# Side-chain swaps in a minibinder against NADH dehydrogenase assembly factor 3

A site built from strands and loops poses a mixed chemical problem: a binder must cover nonpolar side chains while finding partners for the polar groups it shields from water. Here that site belongs to NADH dehydrogenase [ubiquinone] 1 alpha subcomplex assembly factor 3 from Hyphomicrobiales, and the binder is an 85-residue miniprotein.

Target sequence: MAERPSTPFLPRQVPVGGYSERFFHFAGMSHDGSLLALPSGMSAWPVESFSALTTSDLAPVIAEARAFDLLILGTGRDPAHLPERMKVALRNAGIRFELMPTPAAASTYNILLGEGRPVAAALIAF

Starting binder: SNNYPIVEIEAAGLRVFVQVLEDDKERVRIRQFSENEFGNSLNLLVPKADMKKFLESQGVKTEGMDAAKLAATFIKHKLDYLAAQ

This is the structural model for those sequences.
Amino acid sequence: MAERPSTPFLPRQVPVGGYSERFFHFAGMSHDGSLLALPSGMSAWPVESFSALTTSDLAPVIAEARAFDLLILGTGRDPAHLPERMKVALRNAGIRFELMPTPAAASTYNILLGEGRPVAAALIAF
Amino acid sequence: SNNYPIVEIEAAGLRVFVQVLEDDKERVRIRQFSENEFGNSLNLLVPKADMKKFLESQGVKTEGMDAAKLAATFIKHKLDYLAAQ
């Protein structure tokens, strides 16, 4: 096993058992802030809001593009549109993605994970 | 403020750093980061009862542990447990 990236912090994806305010609940813990659930594991995502998202914030997701089929992007409280430059960055990396409010995104990620689908989630806390 | 030491552990084949940020009667707030992620860390809020319950399920006695020891021990065993799944 040569794949132990230094970024992810739980060494595997786990279901997100709940979400309340700014906390994501998983693995008996509650993380305060936005969350990445990538094939390499769970990690913090230092993005305060969807409106503050930059293309460089997608770099960790793009780095693992070959390991998943679909990115579930949780946009926070409300539905949102991804700026064209970010769509282009994801498209150039060969990443298919779906945008939805964060609670729905977490639920969708859990379903796909439980089905054994190779999935990634990037969830904005609100 | 930041009164607790950064504790280095080895878990799931990684060097992991654990620091208590807040310690109250019920919960501990834990900063958890890797060597390459010093400024980009998990900010975890964990009930003490849940940490103790998990550790005891893993055969680890928690009596006498202060918050820093409890947090570091919990993170080590939780990560090792998750890696073994």

All structures and rankings here come from prediction, and none rests on a measured affinity. Each candidate is made from the best design so far and compared with it, and its swaps carry forward only if it ranks higher.

## Lysine 52 to glutamate

This swap reverses a charge in the binder's first helix. The starting design has no reliable placement on the target, so Lys52 has no assignable contacts. The candidate ranks far higher, and Glu52 carries forward. The binder now docks, yet the glutamate makes no consistent contact with the target. An effect on overall charge or on the fold is possible, but the contacts do not explain the gain.

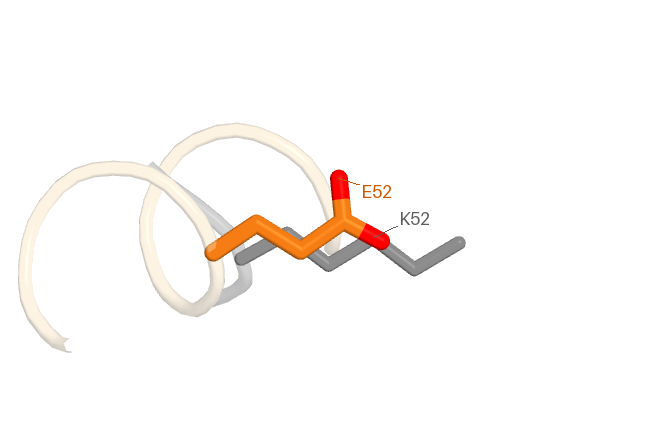
Lysine 52 to glutamate, with the old side chain gray and the new one orange; target residues, blue in close-ups, are too distant to appear here. These views use one predicted model apiece and draw its polar contacts as dashes; some don't hold up in repeat predictions, and the text doesn't count them.

## Glutamine 32 to asparagine

In the binder's third strand, Gln32 rests against target Phe9 and hydrogen-bonds to its backbone. Shortening it to asparagine is computed to be unfavorable. Asn32 still touches Phe9 but loses the hydrogen bond, probably because an amide with one less methylene cannot reach as far.

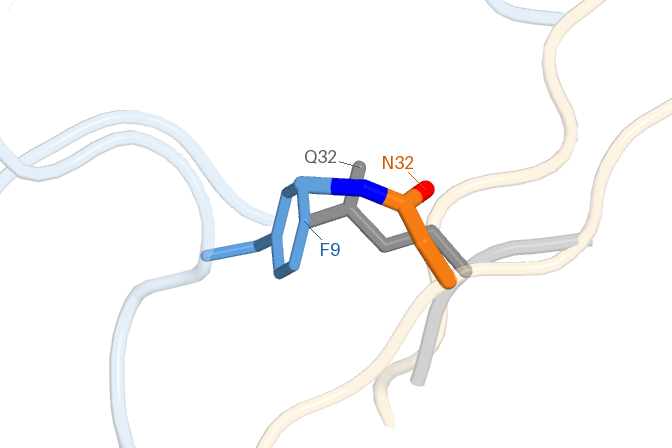
Glutamine 32 to asparagine, beside target Phe9.

## Arginine 29 to leucine and asparagine 40 to threonine

Binder Arg29, in the third strand, forms a salt bridge with target Asp32, while Asn40, in the fourth, grazes target Ala44 and Pro46. With leucine and threonine in their places, the candidate ranks far lower and has no dependable docking. Leucine cannot pair with a carboxylate, which is a plausible cause, although the threonine may contribute too.

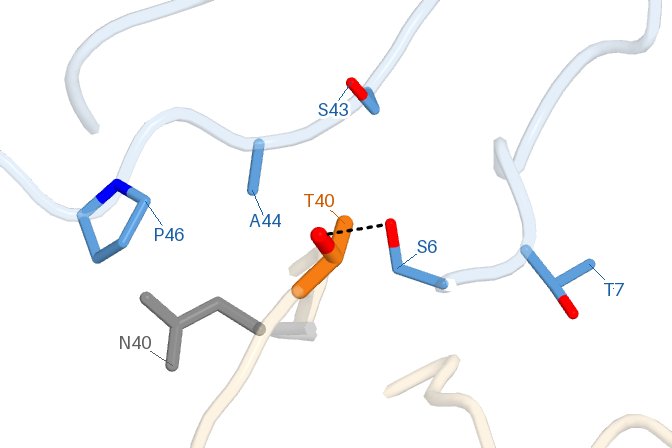
Asparagine 40 to threonine, with target Ser6, Thr7, Ser43, Ala44 and Pro46.

## Asparagine 40 to leucine, asparagine 43 to alanine and valine 46 to tyrosine

All three swaps fall in the binder's fourth strand. Asn40 brushes target Ala44 and Pro46, Asn43 makes backbone hydrogen bonds with target His31 and Asp32 and lies against the latter, and Val46 meets target Met29. The combination is computed to be strongly unfavorable, and the binder's placement becomes uncertain. Losing two amides and adding a bulky ring may disturb how this strand meets the target, but no single swap can be blamed.

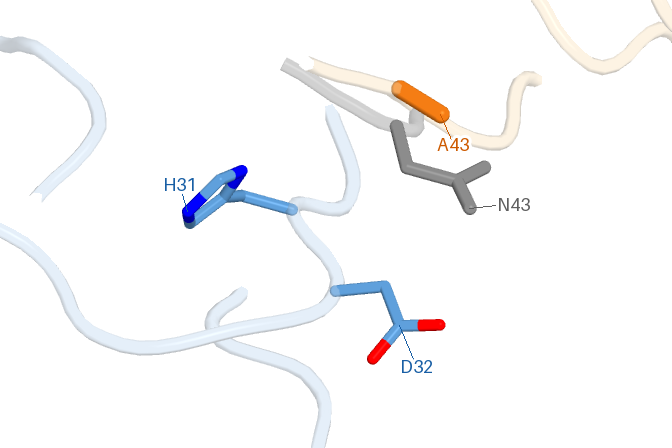
Asparagine 43 to alanine, next to target His31 and Asp32.

## Glutamate 35 to alanine

Binder Glu35 lies in the third strand and has no lasting contact with the target. Trimming it to alanine gives a candidate that ranks far lower. Ala35 has no target partner either, so the interface offers no direct explanation. The lost charge or alanine's weak preference for strands may matter.

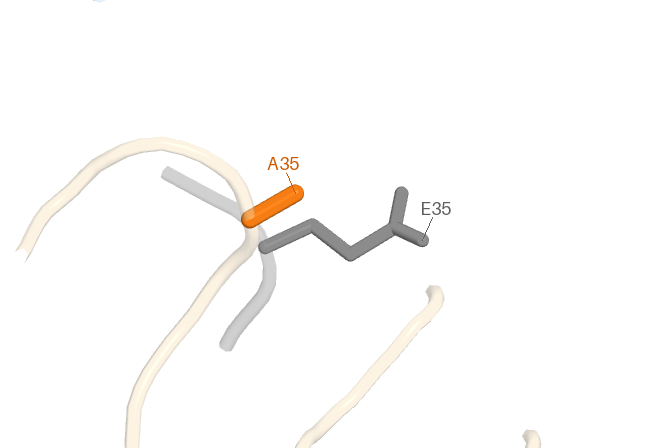
Glutamate 35 to alanine, with no target residue near enough to show.

## Glutamine 32 to phenylalanine

An aromatic ring replaces the binder amide that touches target Phe9 and bonds to its backbone. The swap is computed to be highly unfavorable, leaving no well-defined complex. Phenylalanine could in principle stack with Phe9, but it cannot supply the hydrogen bond. Together with the asparagine result, this suggests that both the reach and the polarity of glutamine count in this arrangement.

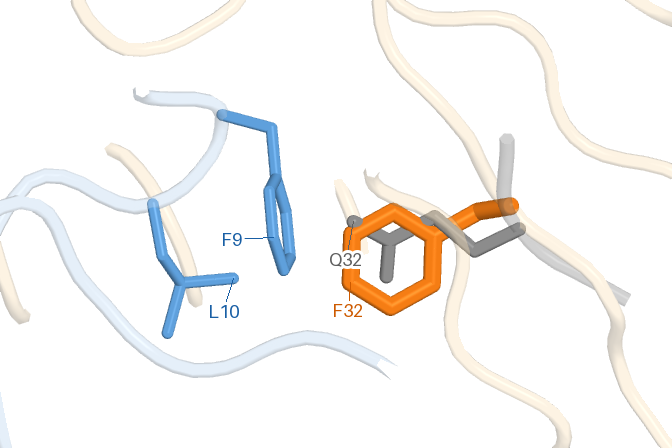
Glutamine 32 to phenylalanine, near target Phe9 and Leu10.

## Tyrosine 81 to glutamate

Tyr81, in the binder's second helix, does not steadily engage the target. The glutamate candidate ranks lower. The new side chain also stays out of contact, so any cause is probably indirect, such as poorer packing within the binder once the ring is gone.

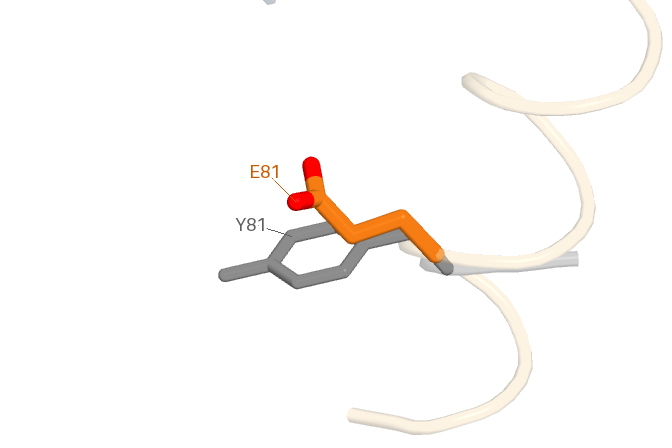
Tyrosine 81 to glutamate, with no target residue in range.

## Alanine 68 to glutamate

This swap puts a longer, charged side chain at Ala68, another second-helix residue without a regular target partner. It ranks far lower, and the binder no longer settles convincingly on the target. No lost contact of Ala68 accounts for this; the fold may need a small residue here.

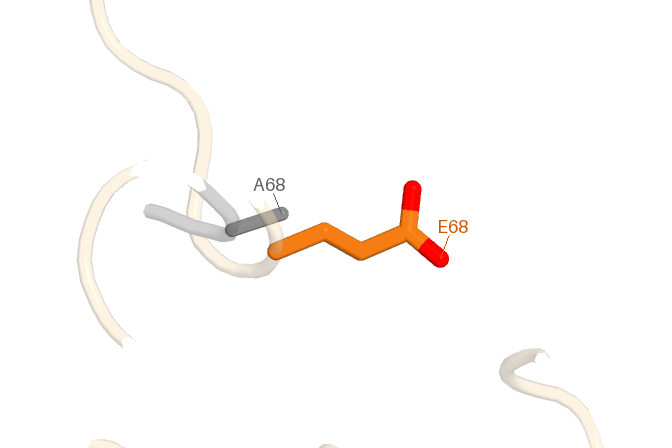
Alanine 68 to glutamate, with no target residue nearby.

## Asparagine 36 to serine, leucine 42 to methionine and valine 46 to methionine

Asn36, in the binder's third strand, skims target Thr7. In the fourth strand, Leu42 sits against target Phe9, His31, Ser43 and Ala44, and Val46 against target Met29. The candidate ranks higher, and all three swaps are kept.

Both methionines retain their predecessors' partners, Ser36 lightly touches target Arg4, and binder Lys78 gains contact with target Met29. Flexible, unbranched methionines may mold better to these surfaces, although the credit cannot be divided among the swaps.

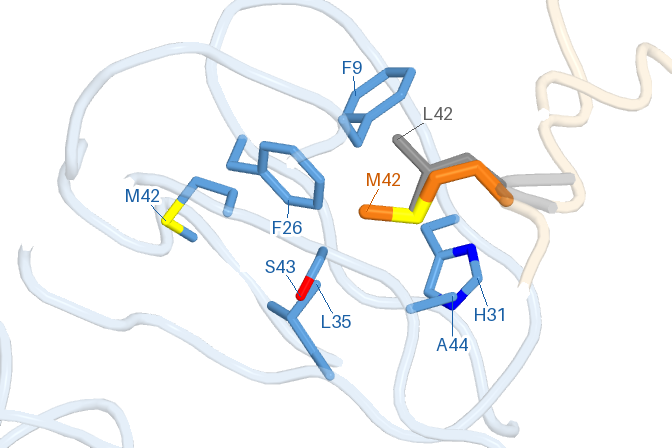
Leucine 42 to methionine, among target Phe9, Phe26, His31, Leu35, Met42, Ser43 and Ala44.

## Arginine 29 to glutamine

Binder Arg29, the salt-bridge partner of target Asp32, now changes alone to a neutral polar residue. The result is computed to be strongly unfavorable. Gln29 holds no steady contact with the target, which suggests that a shorter amide cannot stand in for a positive charge that reaches the aspartate.

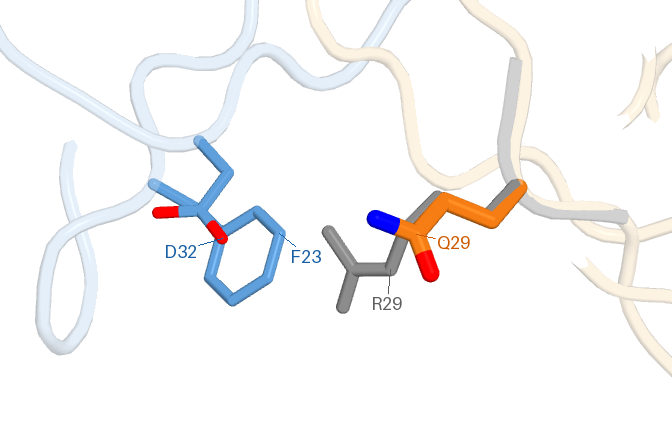
Arginine 29 to glutamine, with target Phe23 and Asp32.

## Serine 36 to asparagine and leucine 79 to isoleucine

Binder Ser36, in marginal contact with target Arg4, reverts to asparagine. Leu79, which leans on target Leu10 from the second helix, becomes isoleucine. This pair ranks higher and becomes the best design so far. Asn36 has no consistent partner in this model, while Ile79 lies against target Pro11. Moving the side-chain branch may suit that loop better, but its effect is not separated from the reversion.

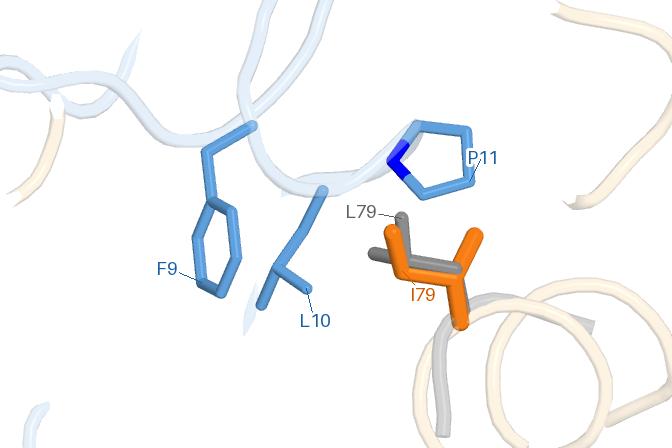
Leucine 79 to isoleucine, beside target Phe9, Leu10 and Pro11.

## Asparagine 43 to histidine, lysine 78 to glutamate and glutamine 85 to aspartate

Binder Asn43 makes backbone hydrogen bonds with target His31 and Asp32. In the second helix, Lys78 bonds to the backbone of target Ala27 and lies along target Met29, while the terminal Gln85 just reaches target Arg12. Replacing all three ranks far lower, with no credible docking. Among several possible causes, glutamate cannot donate lysine's hydrogen bond, and histidine may crowd the paired strands.

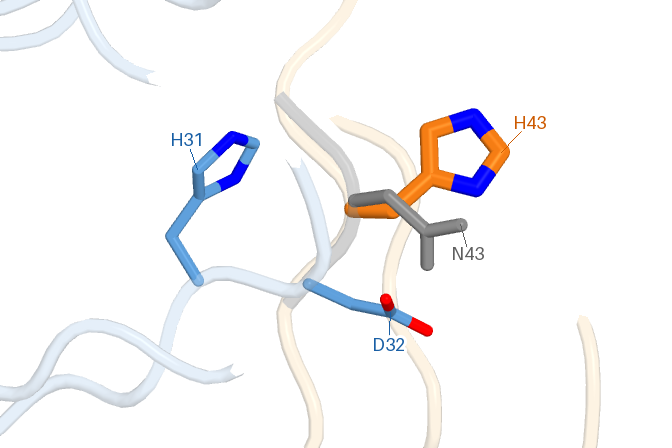
Asparagine 43 to histidine, next to target His31 and Asp32.

## Methionine 46 to tryptophan

Binder Met46 rests on target Met29, and tryptophan offers a larger nonpolar surface at that spot. The swap is computed to be very unfavorable, and the complex loses its defined arrangement. Since valine and methionine both fit here, the rigid indole is probably too bulky, a reading consistent with the earlier candidate carrying Tyr46.

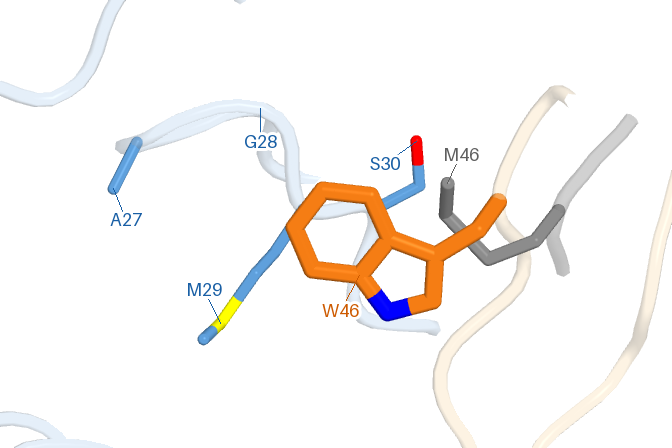
Methionine 46 to tryptophan, with target Ala27, Gly28, Met29 and Ser30.

## Valine 28 to glycine

Val28, in the binder's third strand, has no persistent target contact, and glycine removes its side chain altogether. The candidate ranks far higher, so Gly28 carries forward.

Glycine makes no steady contact either, but the interface reorganizes. Binder Leu14 and Val16, in the second strand, now meet target Thr7 and Phe9 respectively, and binder Arg31 takes over from Arg29 in the salt bridge to target Asp32. Binder Gln32 stops packing against target Phe9, and binder Ser34 leaves target Thr7. Glycine's backbone freedom may let the sheet settle differently against the target.

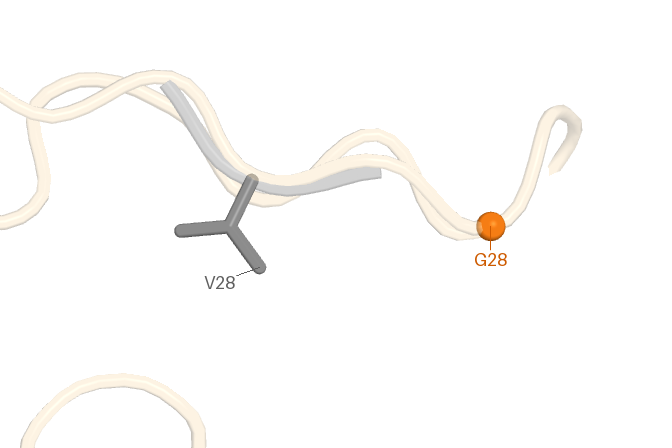
Valine 28 to glycine, with the earlier binder superposed on the new pose and no target residue close enough to draw.

## Methionine 42 to threonine and isoleucine 75 to tyrosine

Binder Met42 now nestles among the target's Phe9, Leu10, Phe26, His31, Met42 and Ser43, and Ile75 meets the same Phe9 from the second helix. Swapping both is computed to be strongly unfavorable.

Thr42 touches target Phe9 and hydrogen-bonds to His31, while Tyr75 only grazes Phe9. Binder Val16 and Ser34 also lose that ring, and new contacts elsewhere, including a hydrogen bond from binder Asn40 to target Ser43, do not compensate. Threonine probably underfills the pocket, though the tyrosine may share responsibility.

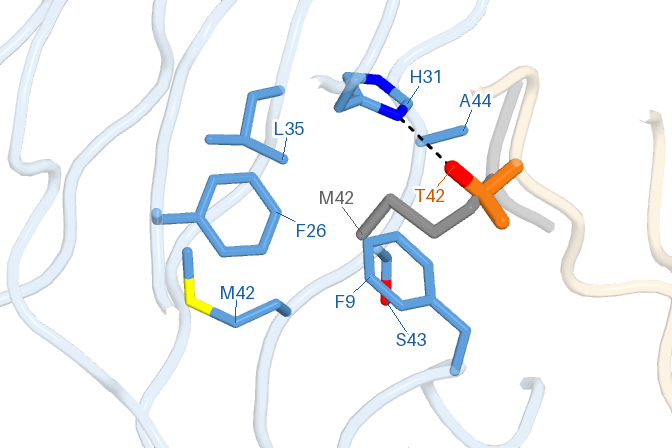
Methionine 42 to threonine, among target Phe9, Phe26, His31, Leu35, Met42, Ser43 and Ala44.

## Methionine 46 to valine and isoleucine 79 to leucine

Two starting residues return, replacing binder Met46 on target Met29 and binder Ile79 on target Phe9 and Pro11. The candidate ranks far lower. Val46 still reaches Met29, and Leu79 keeps Phe9 but trades Pro11 for Leu10. The binder shifts, and its Leu14 and Asn36 lose their packing and hydrogen bond, respectively, with target Thr7. Side-chain shape at one or both swapped positions seems to help set the docking geometry.

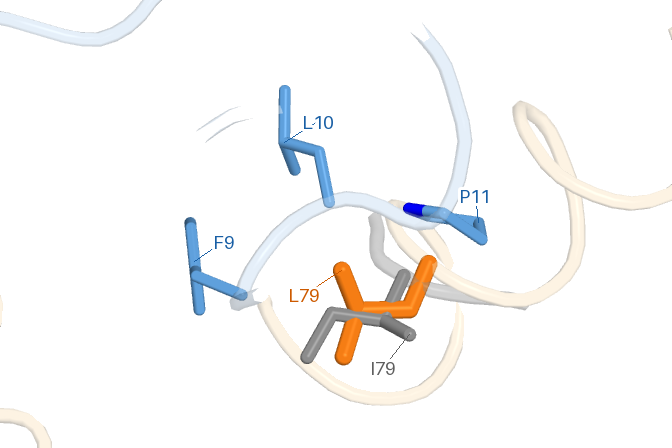
Isoleucine 79 to leucine, beside target Phe9, Leu10 and Pro11.

## Asparagine 40 to valine, methionine 46 to histidine and phenylalanine 74 to isoleucine

Binder Asn40 now hydrogen-bonds to the backbone of target Thr7 and touches Pro8, Phe9 and Ser43. Binder Met46 and the second helix's Phe74 both cover target Met29. Together these swaps are computed to be highly unfavorable. The binder moves, none of the new residues keeps a steady contact, and its Leu14, Asn36 and Phe38 lose interactions with target Ser6 or Thr7. Disturbing a polar anchor and a nonpolar patch at once is the likely cause.

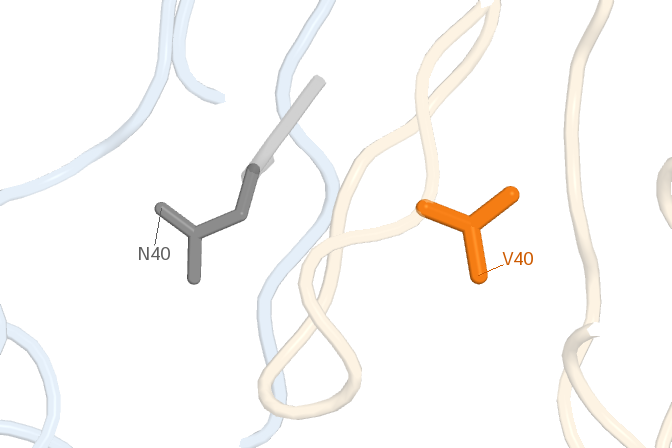
Asparagine 40 to valine, with the earlier binder overlaid on the new pose and no target residue within drawing distance.

## Serine 34 to phenylalanine, asparagine 36 to aspartate and leucine 45 to phenylalanine

In the binder's third strand, Ser34 touches target Phe9, and Asn36 bonds to the backbone of target Thr7 and Pro8. In the fourth, Leu45 contacts target Phe23 and pairs its backbone with target Ser30. The triple swap ranks far lower.

Both phenylalanines preserve the old contacts, but Asp36 lies against Phe9 without the hydrogen bonds. Binder Val16, Phe38 and Asn40 also lose packing. Aspartate's inability to donate to backbone carbonyls is a plausible reason, as is crowding by the added rings.

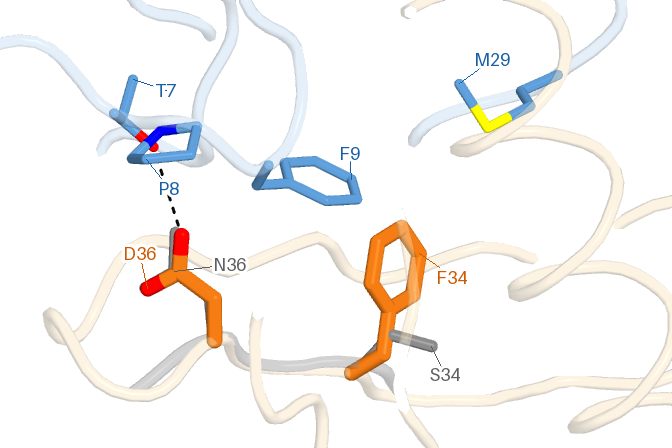
Asparagine 36 to aspartate and serine 34 to phenylalanine, with target Thr7, Pro8, Phe9 and Met29.

## Methionine 42 to tyrosine

Binder Met42 changes alone, within the pocket lined by target Phe9, Leu10, Phe26, His31, Met42 and Ser43. Tyrosine is computed to be strongly unfavorable. It keeps only the aromatic partners, Phe9, Phe26 and His31, while binder Asn36, Phe38 and Ile79 lose contacts along the target's N-terminal loop. The rigid, polar-tipped ring probably cannot follow the pocket's contours as methionine does.

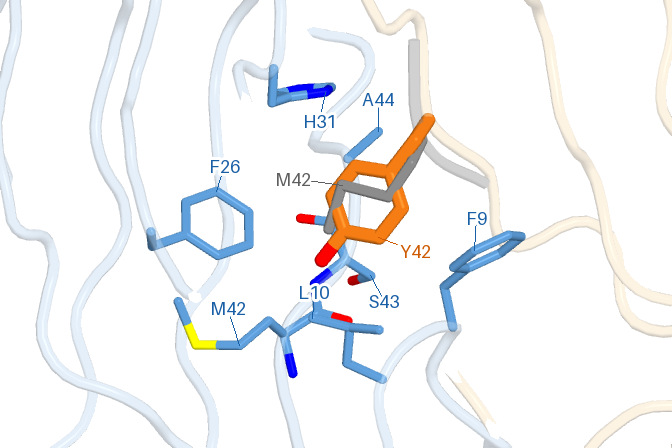
Methionine 42 to tyrosine, among target Phe9, Leu10, Phe26, His31, Met42, Ser43 and Ala44.

## The resulting design and what the predictions favor

The best design overall is the candidate that introduces valine 28 to glycine. It also carries lysine 52 to glutamate, leucine 42 to methionine, valine 46 to methionine and leucine 79 to isoleucine. It ranks far higher than the start, and its interface is predicted with confidence.

Final binder: SNNYPIVEIEAAGLRVFVQVLEDDKERGRIRQFSENEFGNSMNLLMPKADMEKFLESQGVKTEGMDAAKLAATFIKHKIDYLAAQ

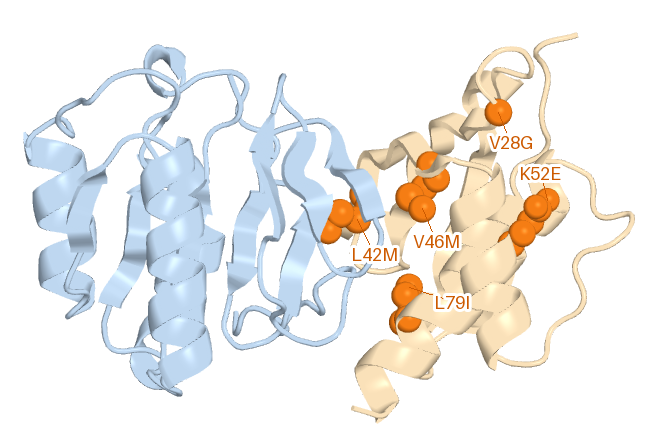
The whole final complex, with the target pale blue, the binder pale orange and the side chains that differ from the start as orange spheres.

The predictions favor a binder strand that bonds to the target's main chain, with binder Ser41, Asn43 and Leu45 opposite target Ala44, Asp32 and Ser30. On that strand they favor flexible nonpolar side chains: methionine at position 42 for the pocket around target Phe9, Phe26 and His31, and methionine at 46, which joins binder Leu44, Phe74 and Lys78 around target Met29.

Along the target's N-terminal loop, the favored design combines packing with hydrogen-bond donors. Binder Val16, Ser34, Ile75 and Ile79 surround target Phe9, binder Ile79, Leu82 and Ala83 cover target Pro11, and asparagines at 36 and 40 bond to the loop's backbone. Elsewhere, binder Lys78 bonds to the backbone of target Ala27, and an arginine, here Arg31, pairs with target Asp32.

Away from the interface, the predictions favor binder Gly28, Glu35, Glu52, Ala68 and Tyr81, for reasons their own contacts do not reveal. At the interface, they argue against bulky rings at binder positions 42 and 46, against leaving target Asp32 without a positive partner and, less certainly, against shrinking binder residue 42 or removing the donors at 36, 40 and 78.